Our target is a DUF1694 domain-containing protein from Vagococcus, possibly just one domain of it. The site includes an exposed strand edge and a neighbouring helix, and the binder is a 64-residue miniprotein.

Here is the target: MKHNKDINNYIQKEFSGTNNFKQSEKNQYLGVLVERIYILIKKSDVNNKAYQTTIENIIANNPGGKIKINADLEMKSRLTFIKIAQKHNTPFTLVDNDTSLDSTTQVAAIYHFEQPTHQDKIDVSEFTM

And here is the starting binder: MDLTPEQRRALEALAAAARGEGFPPFPDLSRESLDRMVRRVLGARMAFRRRDGRREIEFVPLPQ

Folding the sequences together gives this model.
Amino acid sequence: MKHNKDINNYIQKEFSGTNNFKQSEKNQYLGVLVERIYILIKKSDVNNKAYQTTIENIIANNPGGKIKINADLEMKSRLTFIKIAQKHNTPFTLVDNDTSLDSTTQVAAIYHFEQPTHQDKIDVSEFTM
Amino acid sequence: MDLTPEQRRALEALAAAARGEGFPPFPDLSRESLDRMVRRVLGARMAFRRRDGRREIEFVPLPQ
């Protein structure tokens, strides 16, 4: 009898822990679980035209995803990915870069899906031949 | 490819809002005028969301 309340509290903690699950991973990848990332580009690479073209071709050939764009990027860099999204009729989101944690994310933009993508490599800099 | 100065300022304001900095003061900018600009320039509707404590501004292409 007295432990029925404790069991309910345990179940609530399991759901709450699940809801907060992988928060550190999400903070590093613009709120996206790594398994759902198709391709990303780092801030240090964001103005590389060959990488931009690679991402655009991937979006064009693999439609149905969404683009997360780091709101902390310079306007020119944000516009690059906004234009790619618009051209390919792809939803996009400007995402807060939470700087209150130990480190700021290195990611500039992510193309992702709502289910696992099964990609072996996700950093555009690793896709070049 | 080129934006008007007003469109450029509006896109900067949206990015600032996503970062939690609020909108810079624009004397004649309203939510309705932002919605019209986004529809005209980007062919999209926008939604402000908070997800996992994170600010997001989502832009969804309109049917066309």

Every structure and every change in binding that we look at comes from computational modelling, and none has been measured.

At the start, the binder's second strand runs alongside the target's strand, with Arg55, Ile57 and Phe59 making backbone hydrogen bonds to the target's Asp96, Leu94 and Phe92. The binder's first helix and the loop before it lie against the target's Met75, Arg78, Leu79 and Lys83. Each design is made from the current lead and compared with it, and the starting binder is our first lead.

We begin with Ala15Asp, and predicted binding is far worse. Ala15, in the binder's first helix, rests against the target's Arg78. Aspartate keeps that contact and adds a salt bridge, and the binder's Arg54 picks up the target's Asn97. But one helical turn along, the binder's Arg19 loses its hold on the target's Ala71 and Asp72. Aspartate is a poor helix former and costly to strip of water, which may outweigh the new charge pair.

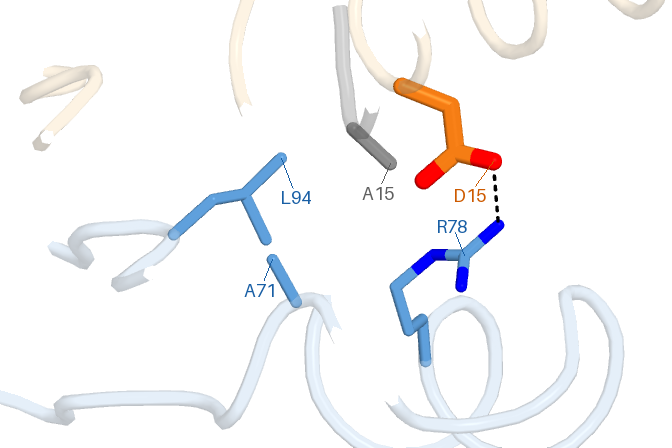
Ala15Asp near the target's Ala71, Arg78 and Leu94, with the old side chain in gray, the new one in orange and target residues in blue. Throughout, dashed lines are the polar contacts of just the one model drawn; only those that persist from model to model count as bonds in the text.

For Pro61Tyr, predicted affinity falls sharply. Pro61, at the end of the binder's second strand, sits against the target's loop of Asn89, Thr90 and Pro91. Tyrosine gives up Pro91, reaches the target's Gln86 and Phe92, and hydrogen-bonds to the backbone of Ala85, Gln86 and Thr90. The new bonds do not explain the loss. Perhaps proline's compact, rigid ring simply suits this spot better.

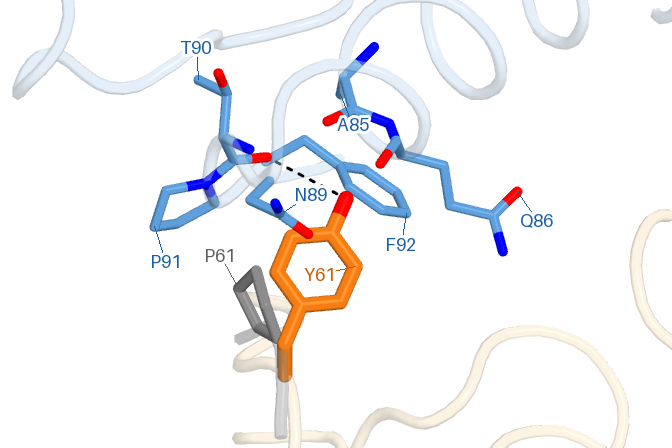
Pro61Tyr with the target's Ala85, Gln86, Asn89, Thr90, Pro91 and Phe92.

With Leu42Gln, modelled engagement of the target is greatly reduced. Leu42, in the binder's second helix, only grazes the target's Ile82, Gln86 and Phe92. The glutamine variant has no reliable docked arrangement, so we have no new contacts to read. A polar amide may be unwelcome in these largely greasy surroundings, or the leucine may support the binder's own fold.

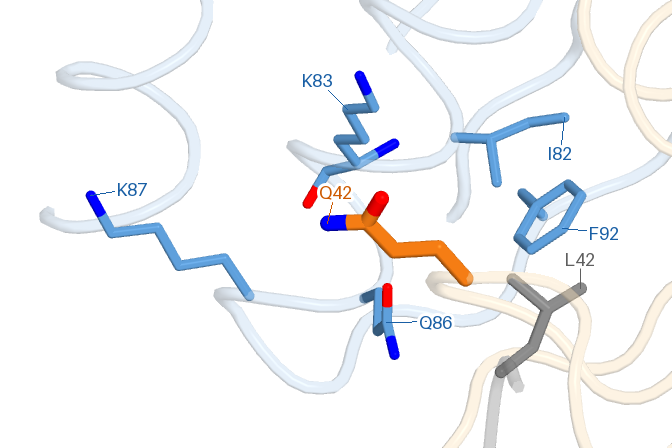
Leu42Gln laid onto the earlier pose, near the target's Ile82, Gln86 and Phe92.

The predicted effect of Asp2Ser + Ala15Glu + Ser33Glu + Ile57Tyr is much weaker binding. Binder positions 2 and 33 make no lasting target contact before or after. Tyr57 keeps the backbone bond to the target's Leu94, while Glu15 only brushes its Arg78. The binder shifts, and its Met1, Leu3 and Glu12 come away from the target's helix. We cannot assign the loss to any one edit.

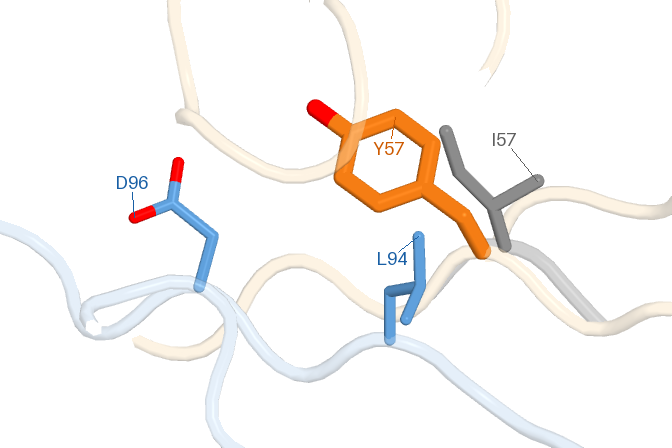
Ile57Tyr beside the target's Leu94 and Asp96.

Now Ala15Glu on its own, which is also computed to bind far worse. Like aspartate, glutamate lies against the target's Arg78 and forms a salt bridge. The pose shifts, bringing the binder's Leu11 onto the target's Leu79 and its Arg19 onto the target's Asp96. Glutamate is comfortable in helices, so helix preference cannot explain both acids. More plausibly, this position wants something small and uncharged.

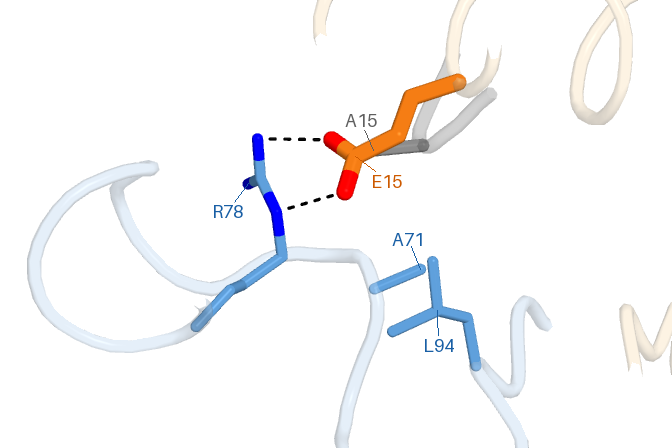
Ala15Glu with the target's Ala71, Arg78 and Leu94.

For Glu12Ile + Leu14Glu + Arg19Tyr + Arg54Lys, expected affinity drops steeply. The binder takes a different pose. Position 12 leaves the target's Met75, position 19 leaves Ala71 and Asp72, and Lys54 keeps neither arginine's hydrogen bond to Asn27 nor its contact with Gly31 and Val95. Glu14 presses on the target's Leu94, putting a charge against hydrocarbon. Any of these could contribute.

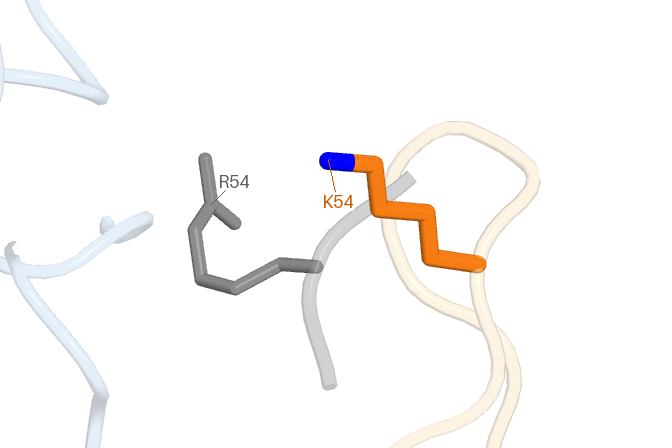
Arg54Lys with the old binder laid onto the new pose, and no target residue close enough to draw.

Glu56Leu strongly reduces predicted engagement. Glu56, in the binder's second strand, lies across the target's Thr93 and Val95 and forms a salt bridge with its Lys68. Leucine keeps only Thr93. The binder shifts and gains a few contacts elsewhere, but its Met1 and Ala15 come off the target's helix, and its Arg19 loses the hydrogen bond to the target's Ala71. Glutamate's unbranched stem and acidic tip seem to suit this surface together.

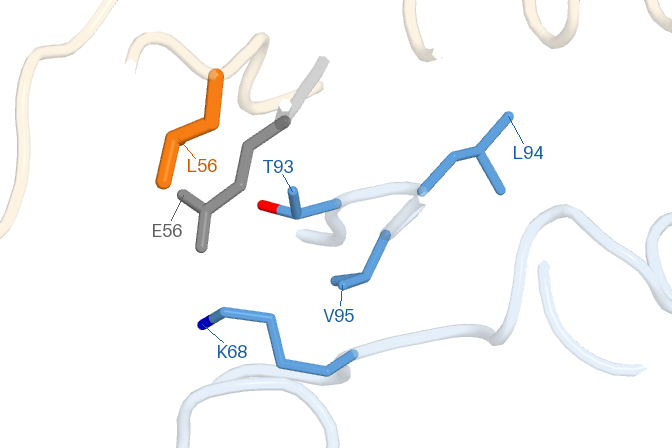
Glu56Leu across from the target's Lys68, Thr93, Leu94 and Val95.

The likely effect of Gln7Asp, according to the model, is stronger binding. Position 7, early in the binder's first helix, has no steady contact with the target as either residue. The only interface change is that the binder's Glu56 loses its salt bridge to the target's Lys68, so contacts do not explain the gain. An acid near the start of a helix can stabilize it, which is one possibility. We carry Asp7 forward in the new lead.

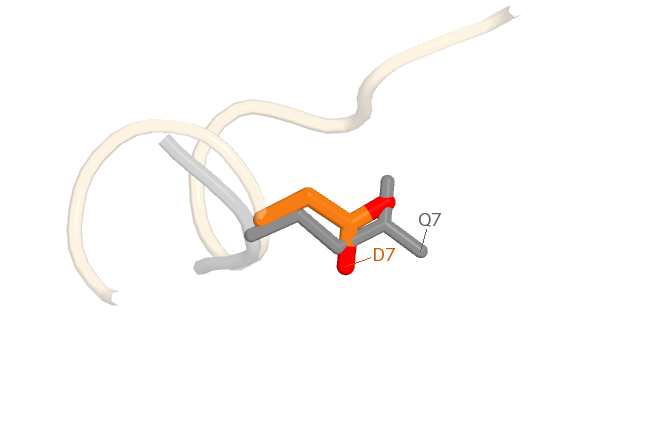
Gln7Asp, with no target residue close enough to draw.

Next is Leu14Val, with a far worse prediction than the current lead. Both side chains, in the binder's first helix, only skim the target's Leu94. The binder's Leu42 trades contact with the target's Phe92 for a backbone hydrogen bond to Gln86, and its Met1 leaves the target's Lys83. Valine is shorter and less suited to a helix, so the cost may lie in the binder's internal packing.

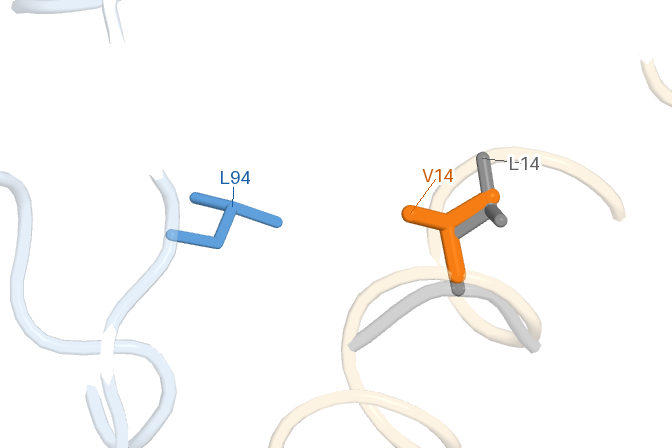
Leu14Val near the target's Leu94, with the old binder laid onto the new pose.

For Glu56Ser, computed affinity falls a long way. In the current lead, Glu56 still covers the target's Thr93 and Val95, and with serine the model cannot place the binder confidently. Since this lead already lacks the salt bridge, that bond alone is unlikely to be the explanation. Both serine and leucine may fail to reproduce the way glutamate lies across the strand.

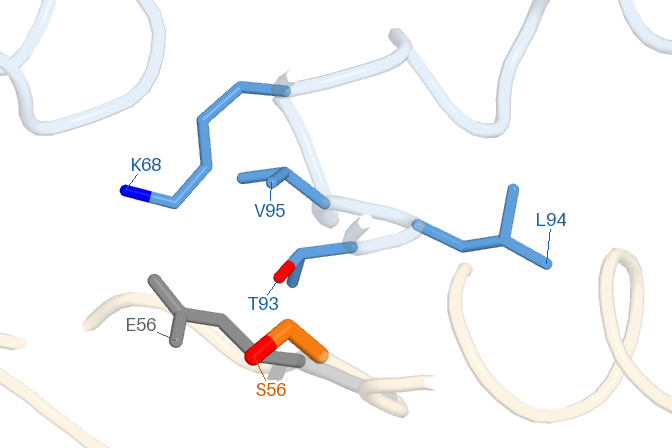
Glu56Ser laid onto the earlier pose, near the target's Lys68, Thr93 and Val95.

With Leu11Phe + Gly53Ala + Glu56Arg + Pro61Leu, predicted engagement is much reduced. In the lead, the binder's Leu11 touches the target's Met75, Gly53 brushes Thr99, Glu56 covers Thr93 and Val95, and Pro61 meets the loop around Thr90. The variant yields no dependable pose. Arg56 would bring positive charge near the target's Lys68, but its effect cannot be separated from the others.

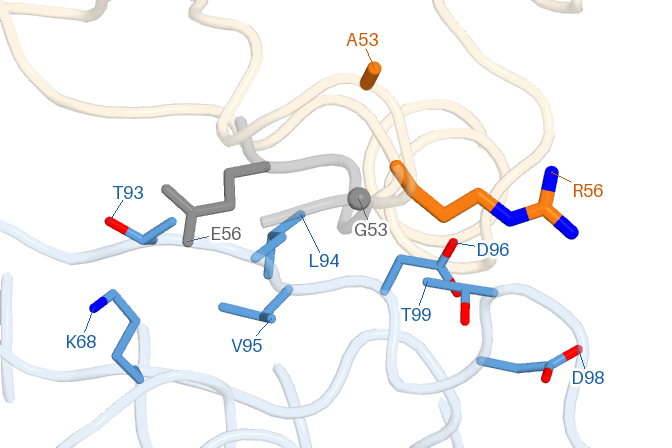
Glu56Arg + Gly53Ala laid onto the earlier pose, near the target's Lys68, Thr93, Val95 and Thr99.

Pro61His is expected to make binding weaker. Of proline's contacts with the target's Asn89, Thr90 and Pro91, histidine keeps only Asn89. The salt bridge from the binder's Glu56 to the target's Lys68 returns without rescuing the design. Histidine and tyrosine both give up Pro91 and both free the backbone, supporting the idea that proline's shape matters here.

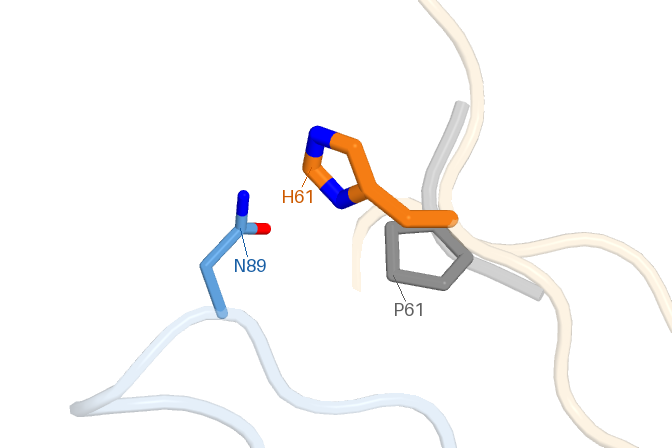
Pro61His beside the target's Asn89, with the old binder laid onto the new pose.

Then Leu42His, modelled as far worse. Leucine in this lead sits on the target's Phe92. Histidine keeps that, adds Ile82 and Gln86, and hydrogen-bonds to Gln86, while the Glu56 salt bridge reappears. Yet the binder's Leu3 and Leu11 lose the target's Leu79 and Met75. As with glutamine, a polar replacement fares badly, here perhaps by gaining local bonds at the expense of hydrophobic contact.

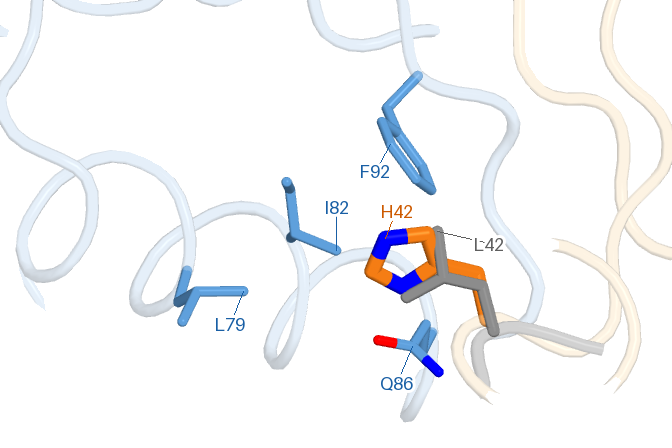
Leu42His among the target's Leu79, Ile82, Gln86 and Phe92, with the old binder laid onto the new pose.

For Leu3Val + Glu12Asn + Arg55Lys + Glu56Arg, predicted affinity declines heavily. In the lead, the binder's Leu3 touches the target's Leu79, Glu12 meets Met75 and pairs with Arg78, Arg55 pairs with Asp96, and Glu56 lies on Thr93 and Val95. No trustworthy pose remains. Both the helix and strand contacts are edited at once, so we cannot single out a cause.

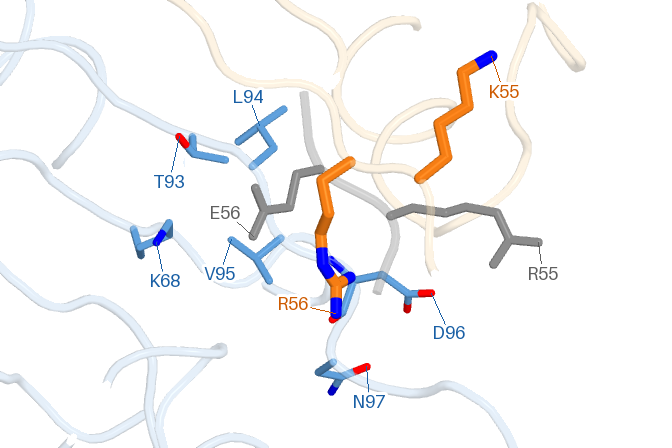
Glu56Arg + Arg55Lys laid onto the earlier pose, near the target's Lys68, Thr93, Val95 and Asp96.

Phe23Leu + Pro24Glu + Arg50Val + Val60Thr improves modelled engagement. None of these binder positions had steady target contact before. The pose shifts, and now Leu23, in a loop, rests on the target's Ile7 and makes a backbone hydrogen bond to Asn8, while Glu24 makes one to Asn4. Val50, in the first strand, meets the target's Phe15, and Thr60 stays clear. The binder's unchanged Arg31 and Phe48 also reach the target's Tyr10 and Ile11.

The binder has thus picked up the target's N-terminal helix, and covering its hydrophobic face plausibly explains the gain. No single edit can take the credit, and all four go forward in the new lead.

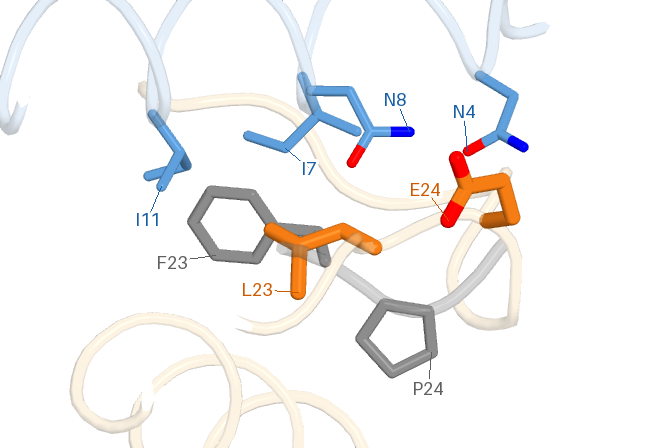
Phe23Leu + Pro24Glu near the target's Asn4, Ile7, Asn8 and Ile11, with the old binder laid onto the new pose.

With Met37Ile, binding is predicted to stay about the same. Neither residue, in the binder's second helix, makes steady contact with the target, and one hydrophobic side chain apparently substitutes for the other. The current lead keeps Met37.

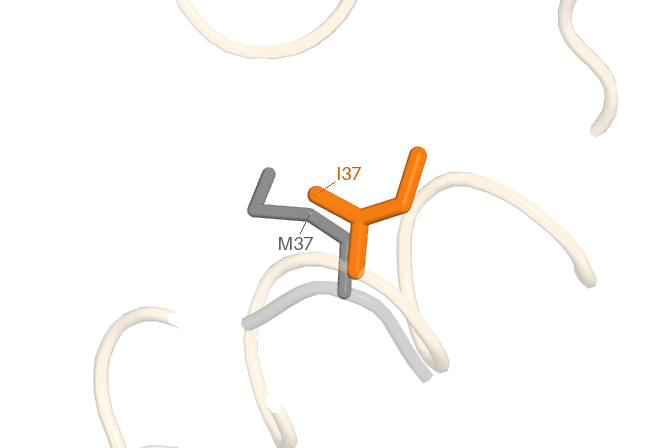
Met37Ile, with no target residue near enough to show.

Leu11Gln + Arg31His + Val50Leu + Phe59Met comes out far worse in predicted binding. Gln11 keeps the target's Met75 and adds Leu79. His31 touches the target's Ile7 and Tyr10 but lacks arginine's hydrogen bond. Leu50 leaves the target's Phe15 for Lys13 and backbone bonds to Gln12 and Glu14, and Met59 holds Phe92 but loses Leu94. As the pose shifts, the binder's Ala15 also leaves the target's Arg78. Lost hydrophobic contact may matter, though no edit is isolated.

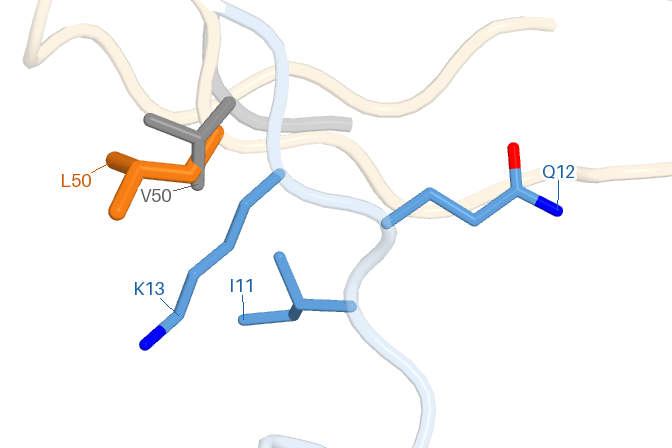
Val50Leu near the target's Ile11, Gln12 and Lys13, with the old binder laid onto the new pose.

The best design overall therefore carries Gln7Asp + Phe23Leu + Pro24Glu + Arg50Val + Val60Thr. It is predicted to bind better than the start, with a confidently modelled interface in which the binder's Glu56 again pairs with the target's Lys68.

Here is its sequence: MDLTPEDRRALEALAAAARGEGLEPFPDLSRESLDRMVRRVLGARMAFRVRDGRREIEFTPLPQ

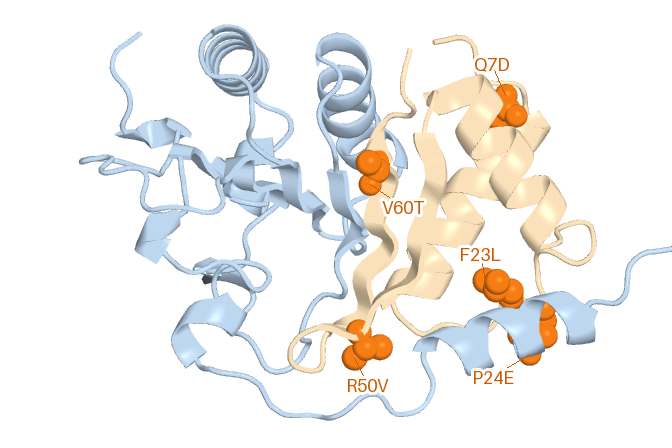
The whole final complex, with the target in pale blue, the binder in pale orange and side chains that differ from the start as orange spheres.

So what does this target want? The predictions favor a binder strand paired with the target's Phe92, Leu94 and Asp96 through positions 59, 57 and 55. They favor glutamate at 56, across the target's Thr93 and Val95, and proline at 61 against the adjoining loop. Toward the target's helix from Met75 to Gln86, they favor a small alanine at 15 and hydrophobic leucine at 42, with leucine at 14 supporting the binder's first helix. The best design also keeps the binder's Leu3, Leu11, Arg19 and Arg54 in contact, though none is tested alone.

They also favor covering the target's Ile7, Ile11 and Phe15 with hydrophobic side chains, here the binder's Leu23, Leu34, Phe48 and Val50, with its Arg31 bonding to the target's Tyr10. Aspartate at binder position 7 is favored without touching the target at all.

The predictions argue against acids at binder position 15, polar residues at 42, aromatic rings at 61, valine at 14, and leucine or serine at 56. On this surface, a new salt bridge or hydrogen bond is no assurance of better predicted binding, especially when it disturbs the fit already there.